# A minibinder for an Allocoleopsis response regulator

The target is an Allocoleopsis response regulator with a CheY-like receiver domain and a winged-helix DNA-binding domain; the sequence shown may cover just one domain.

Target sequence: MKNYSQDLKISTILVIDDNLLFLETLLELLETHGFQVIGSQSGLLGLQLAEEKMPDMIICDIRMPELNGYQVLIKLRQNSLTAKIPLIFITAKPIDQPQKVVQEMGANGYLIKPFSTTQLILTIKAQLETQ

Starting binder: DDEEEFLRYLRSLSEDELRSFGRFLTRIQRFRRELARRGNASDAALVRFLRSNPFDPPFVEFYLEMRRLRGGSDDDDDVDLFLALFLAAV

A model of the two together, with the target as the first chain:
Amino acid sequence: MKNYSQDLKISTILVIDDNLLFLETLLELLETHGFQVIGSQSGLLGLQLAEEKMPDMIICDIRMPELNGYQVLIKLRQNSLTAKIPLIFITAKPIDQPQKVVQEMGANGYLIKPFSTTQLILTIKAQLETQ
Amino acid sequence: DDEEEFLRYLRSLSEDELRSFGRFLTRIQRFRRELARRGNASDAALVRFLRSNPFDPPFVEFYLEMRRLRGGSDDDDDVDLFLALFLAAV
Repeated sequence: MKNYSQDLKISTILVIDDNLLFLETLLELLETHGFQVIGSQSGLLGLQLAEEKMPDMIICDIRMPELNGYQVLIKLRQNSLTAKIPLIFITAKPIDQPQKVVQEMGANGYLIKPFSTTQLILTIKAQLETQ
Repeated sequence: DDEEEFLRYLRSLSEDELRSFGRFLTRIQRFRRELARRGNASDAALVRFLRSNPFDPPFVEFYLEMRRLRGGSDDDDDVDLFLALFLAAV
């Protein structure tokens, strides 16, 4: 028998954002596009969930209280269990030095608000395909 | 302009209304995507969908008015624009 589980795998996306309205809306949008979703309202809970659930990808806000998105990325990359999970940032403002964020910090990409649903889904699928 | 009118509407909503409006937009987007797969993007199909679901009448009224002001079209992804604006504004 062939391994049928590989043909039916659904990708899991962890979204980390302290803004509940944004988080709930984005999770629902992703779910309607066939993803399994996990939400976190904090960077610290996000780190815990990344290790426990091992999502296929992380979408993370930059500006969050206590532990911001850059600190989340640094901690994910320092933990061997989560170091390879792709992460894209979502931000309200253009990143001043986006090459530094990607090349030096190890982010896999970013989306600037406002972004279209098509742009979001294509970005996600591109990251999942490079795994 | 249309984007400013949409943002002004969002500012008039309570937090509970914003949560419901977000769900409203995502359900419309899903419905339109499913119809596009079948080559049907008519306003009649949209109106029927809006009437057959338990959406808040003020949301439906506002959404249809915004579509009317934008001229409505079979290729138009008004809900995609509105959802992008919603996610940026909240």

All structures and binding effects here are computed, and however believable, none has been measured.

## Binder helix 2 and its surroundings

Problem: Binder T26 hydrogen-bonds to target E28 and rests against E28 and L29, while binder R27 only grazes E28. What do the swaps T26H and R27V do?

Solution: They are predicted to diminish binding greatly, and the starting design remains the reference for comparison. The variant has no reliable modelled pose. Histidine may be too bulky for this spot, but the loss of arginine could also matter.

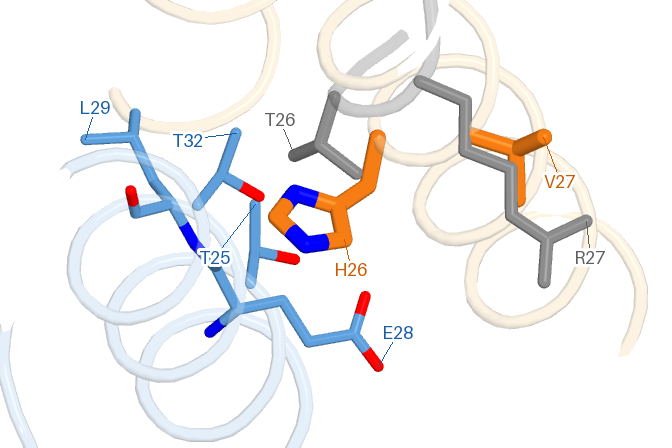
T26H and R27V near target T25, E28, L29 and T32, with old side chains gray, new ones orange and target residues blue. The close-ups each come from a single predicted structure, whose polar contacts are dashed; the text goes by what most predictions agree on, which may be fewer bonds.

Problem: Binder Q29 lies against target T117 and hydrogen-bonds to it; binder D80 scarcely reaches the same residue. How does a variant with Q29Y and D80E fare?

Solution: Predicted affinity increases, and this variant becomes the reference. Y29 spreads over target L29, T32, H33 and T117 and hydrogen-bonds to H33. E80 hydrogen-bonds to the side chain and backbone of target T118. Binder R30 gains a salt bridge to target E28, while binder R23 and R33 lose some contact. The ring's broad coverage and glutamate's longer reach could each help.

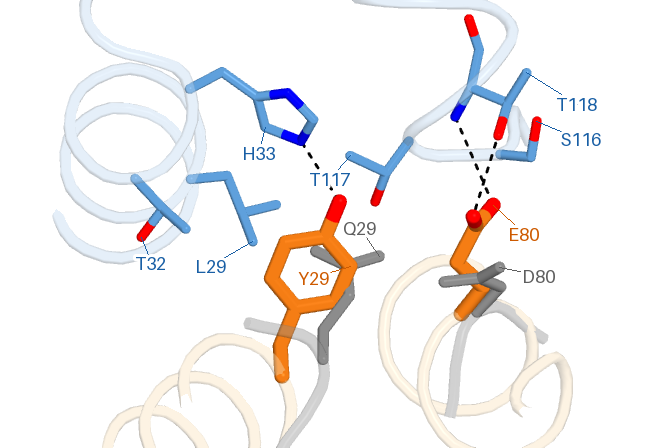
Q29Y and D80E with target L29, T32, H33 and S116 to T118.

Problem: Binder L18 rests on target L21, and binder T26 now leans on target E28. Binder L7 and A36 have no lasting target contact. What follows from L7V, L18Q, T26V and A36E?

Solution: The variant is predicted to bind more tightly and takes over as the reference. V26 sits against target L29, Q18 still covers L21, and V7 and E36 stay clear of the target. Binder R30 loses its salt bridge. Valine has threonine's shape without the hydroxyl, so it plausibly suits a leucine neighbor, though no swap is isolated.

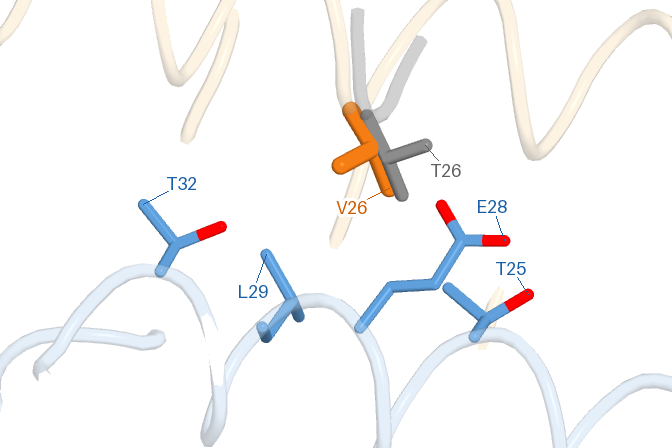
T26V with target T25, E28, L29 and T32.

## Both ends of the contact surface

Problem: Binder Q18 meets target L21, and binder L83 brushes target T25, L29 and T117. Binder L87 rests on target F22 and T25, while V90 covers L21 and F22 and hydrogen-bonds through its backbone to N19. What happens with Q18D, L83A, L87Q and V90P?

Solution: The predicted loss is large, with no dependable pose, so the reference stays. The swaps probably strip nonpolar cover from target L21 and F22, and proline also lacks a backbone NH for hydrogen bonding.

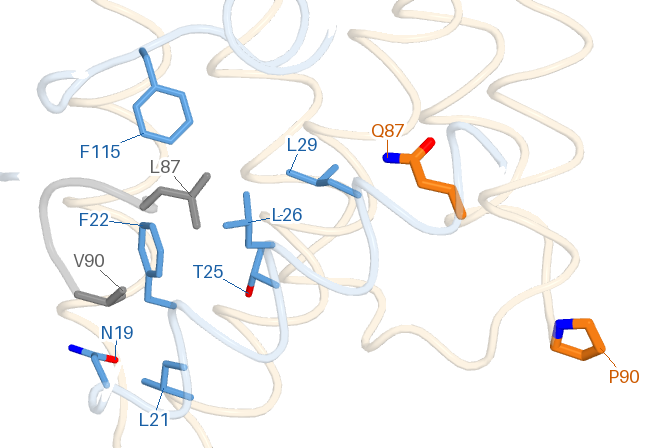
L87Q and V90P, overlaid on the reference pose, with target N19, L21, F22, T25, L26, L29 and F115.

Problem: Binder R33 lies along target H33 and hydrogen-bonds to it, whereas binder F59 makes no steady target contact. Do R33L and F59L change the picture?

Solution: Predicted binding is about the same, and neither swap is kept. L33 only skims target T32 and H33, and L59 remains away from the interface. The arginine's hydrogen bond therefore seems dispensable.

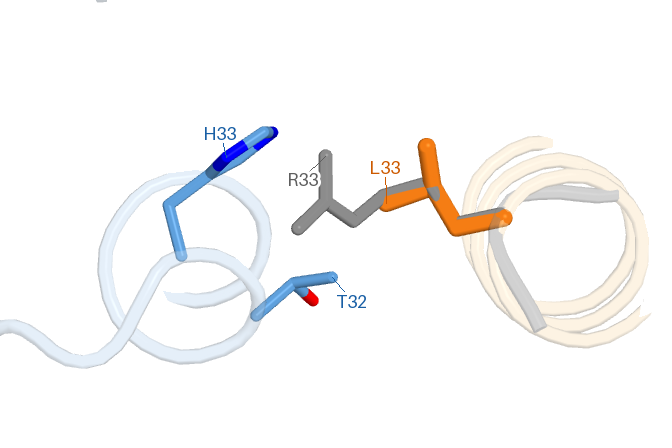
R33L beside target T32 and H33.

Problem: Binder R19 touches target L21 and forms a salt bridge with E24. Binder R30 hydrogen-bonds to target T32 and the E28 backbone, R33 to target H33, and E80 to target T118 and the T117 backbone. What comes of R19F, R30Y, R33S and E80S?

Solution: The calculation disfavors them, leaving the reference in place. F19 lies on target L20, L21 and E24, Y30 on T32, and S80 hydrogen-bonds to T117. S33 has no stable contact, and binder Y29 slips off target T32. The new aromatic packing apparently fails to repay the lost polar bonds.

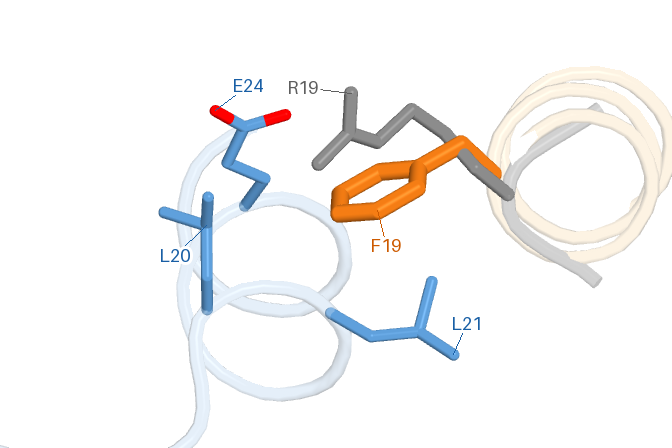
R19F with target L20, L21 and E24.

## The target's L21, F22 and P114 side

Problem: Binder Q18 contacts target L21, and binder L87 sits on target F22 and T25. What is the effect of Q18N with L87G?

Solution: Predicted affinity decreases steeply, no convincing pose emerges, and the variant is dropped. Glycine removes the whole side chain facing target F22 and tends to loosen helices, making it a likelier cause than the modest shortening at position 18.

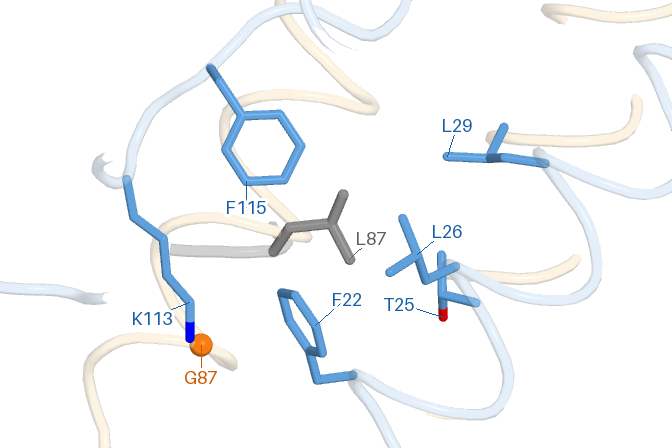
L87G, overlaid on the reference pose, with target F22, T25, L26, L29, K113 and F115.

Problem: Binder A88 nestles against target P114, and binder Q18 against target L21. How do Q18A and A88Y compare with the reference?

Solution: The calculation finds little difference, so the reference is retained. A18 hardly reaches target L21, while Y88 lies across K113 and P114. Both positions may be tolerant, or a small gain at one may offset a small loss at the other.

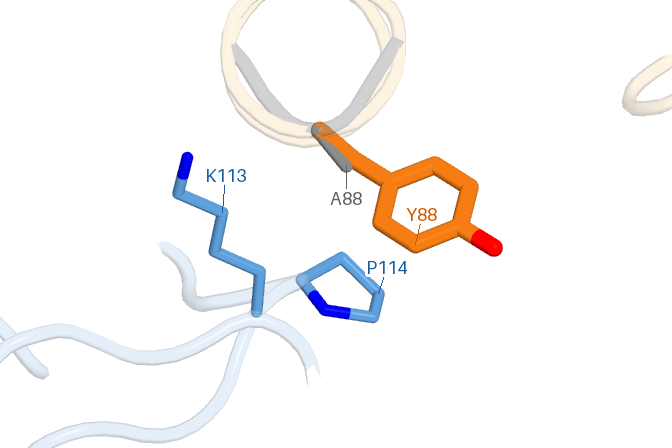
A88Y with target K113 and P114.

Problem: Binder L87 and V90 share target F22, with L87 also touching T25, and V90 touching L21 and bonding to N19. Where do L87N and V90A lead?

Solution: This variant is predicted to bind far more weakly and is set aside without a trustworthy pose. Asparagine is polar and alanine small, so the pair probably leaves the target's phenylalanine poorly covered.

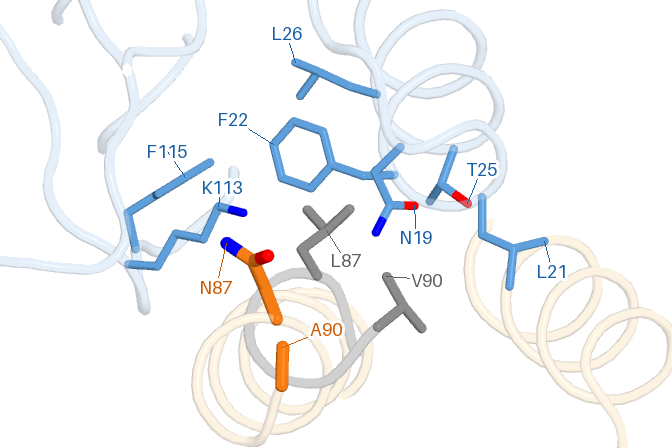
L87N and V90A, overlaid on the reference pose, with target N19, L21, F22, T25, L26, K113 and F115.

Problem: Binder R33 engages target H33, and binder A88 touches target P114. What results from R33S and A88V?

Solution: The result is a predicted loss, and the reference holds. S33 makes no lasting contact, V88 meets target K113 instead of P114, and binder L83 settles onto target L29. Since leucine at 33 and tyrosine at 88 appeared tolerable, serine may be too small, or β-branched valine may sit awkwardly in its helix.

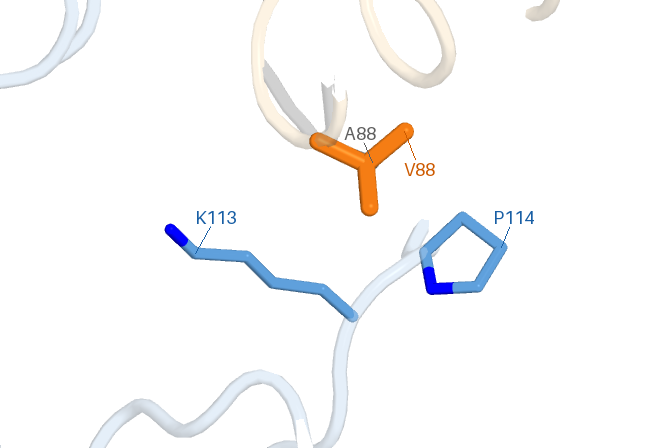
A88V next to target K113 and P114.

Problem: Binder Y29 spans target L29, T32, H33 and T117. Binder F86 rests on target T25, L87 on F22 and T25, and V90 on L21 and F22. What about Y29L, F86G, L87Q and V90M together?

Solution: The calculation strongly disfavors this variant, which yields no credible pose and is discarded. Removing aromatic rings and making position 87 polar likely weakens the packing on both binder helices.

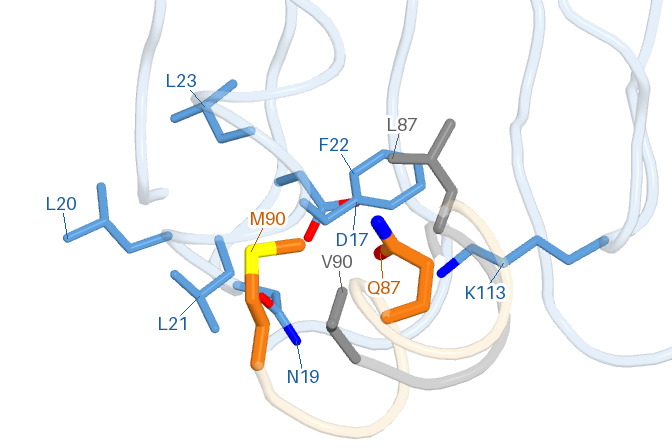
L87Q and V90M, overlaid on the reference pose, with target D17, N19 to L23 and K113.

## Around target T117 and along the facing helix

Problem: Binder E80 hydrogen-bonds to target T117 and T118, Q18 touches target L21, and R33 bonds to target H33. Binder N40 has no regular target contact. What do Q18K, R33L, N40L and E80D bring?

Solution: Predicted affinity is essentially unchanged, and the reference carries on. K18 still lies on target L21, L33 grazes T32 and H33, and neither L40 nor D80 contacts the target steadily. Glutamate's hydrogen bonds thus look optional, hinting that Y29 mattered more when those two arrived together.

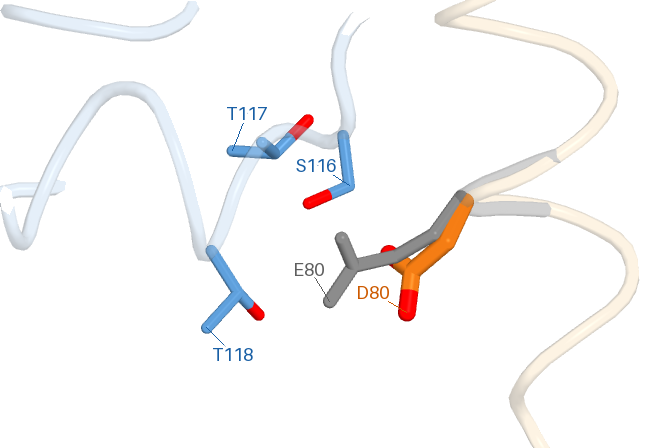
E80D with target S116, T117 and T118.

Problem: Binder E15 skims target L21 and Q18 rests on it. Binder E80 bonds to target T117 and T118, and L87 covers F22 and T25. How do E15F, Q18W, E80K and L87R fare?

Solution: They are predicted to diminish binding severely; no pose is reliable, and none of them is kept. A charged arginine against the nonpolar target F22 is a plausible cause, though the bulky rings or the charge reversal at 80 may contribute.

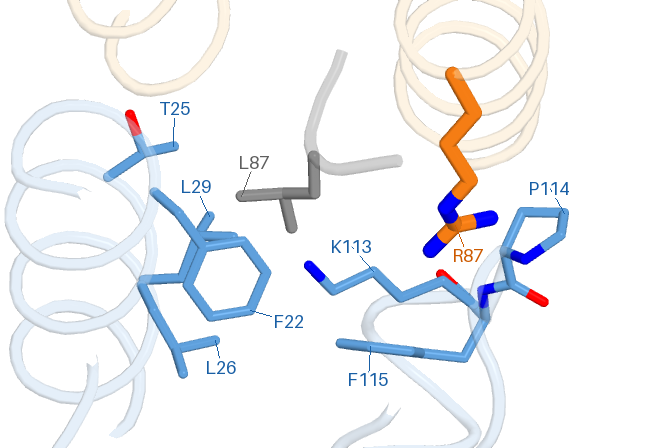
L87R, overlaid on the reference pose, with target F22, T25, L26, L29 and K113 to F115.

Problem: Binder R19 touches target L21 and pairs with E24, and binder V26 sits against target L29. What happens with R19K and V26Q?

Solution: Predicted affinity decreases sharply, so the reference stands. K19 preserves arginine's contacts. Q26 lies on target E28 and L29 and hydrogen-bonds to the T25 backbone. Binder R30 regains its salt bridge, while binder E80 loses its bond to the T117 backbone. These contacts do not explain so large a drop, but together with the histidine variant it suggests that position 26 prefers a compact side chain.

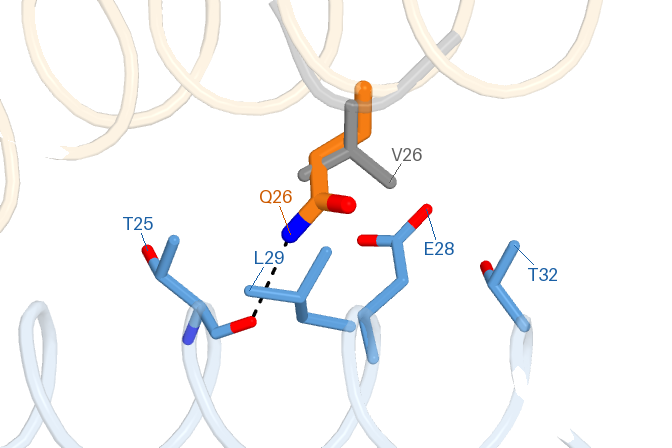
V26Q with target T25, E28, L29 and T32.

Problem: Binder A84 lightly touches target P114, F115 and S116, near where binder E80 bonds to T117 and T118. What is the effect of E80M and A84E?

Solution: A large predicted loss rules this variant out. M80 only brushes target T117 and T118, while E84 presses on S116 and hydrogen-bonds to the T117 backbone. Binder Y29 loses target T117, and binder R33 its bond to target H33. A larger, charged residue at 84 may nudge the binder out of position.

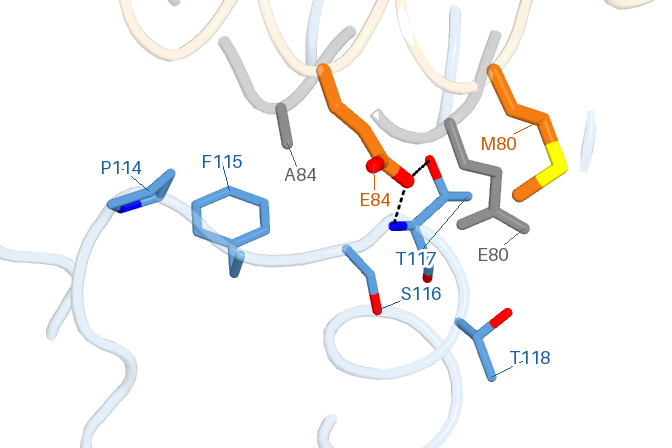
A84E and E80M with target P114 to T118.

Problem: Binder E15 grazes target L21, L83 grazes T25, L29 and T117, and A84 grazes P114 to S116. Binder E80 bonds to target T117 and T118. What comes of E15I, E80V, L83F and A84E?

Solution: The variant is predicted to bind more weakly and is not adopted. I15 loses touch with the target, and V80 scarcely meets T117. F83 packs against target T25, L29 and T117, and E84 against S116 and T117, hydrogen-bonding to the latter. Binder A88 leaves target P114, and binder R33 again loses its hydrogen bond. Phenylalanine's extra packing may soften the cost of the swaps at 80 and 84.

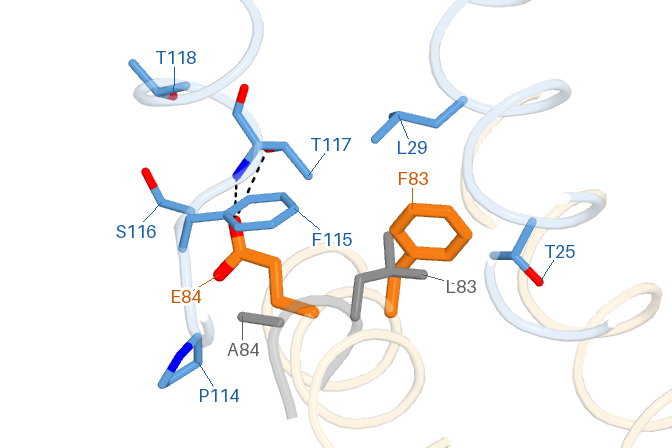
A84E and L83F with target T25, L29 and P114 to T118.

## The whole interface

The best design is the reference reached in the third variant, carrying L7V, L18Q, T26V, Q29Y, A36E and D80E. It is predicted to bind more tightly than the start, with a confidently modelled interface.

Final binder: DDEEEFVRYLRSLSEDEQRSFGRFLVRIYRFRRELERRGNASDAALVRFLRSNPFDPPFVEFYLEMRRLRGGSDDDDDVELFLALFLAAV

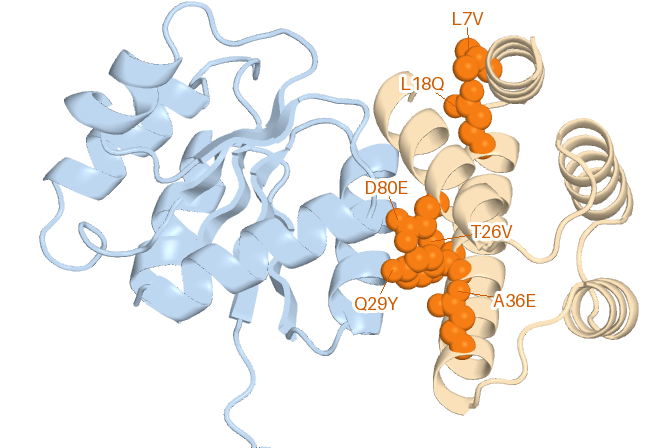
The final complex, with the target pale blue, the binder pale orange and side chains that differ from the start as orange spheres.

The predictions favor nonpolar cover for target L21, F22 and T25, supplied by binder F86, L87 and V90. Every variant replacing L87 with glycine or a polar or charged residue lost its modelled pose, although each carried other swaps too. On helix 2, they favor a compact valine at 26 against target L29, and a tyrosine at 29 spanning target L29, T32, H33 and T117.

Polar contacts surround this core: binder R19 with target E24, R30 with E28 and T32, R33 with H33, and E80 with T117 and T118. The bonds from 33 and 80 appear expendable, and position 18 seems to accept several side chains. Judging from combined swaps, the calculations argue against larger polar residues at 26, serine at 33, glutamate in place of the small A84, and above all giving up the leucine at 87.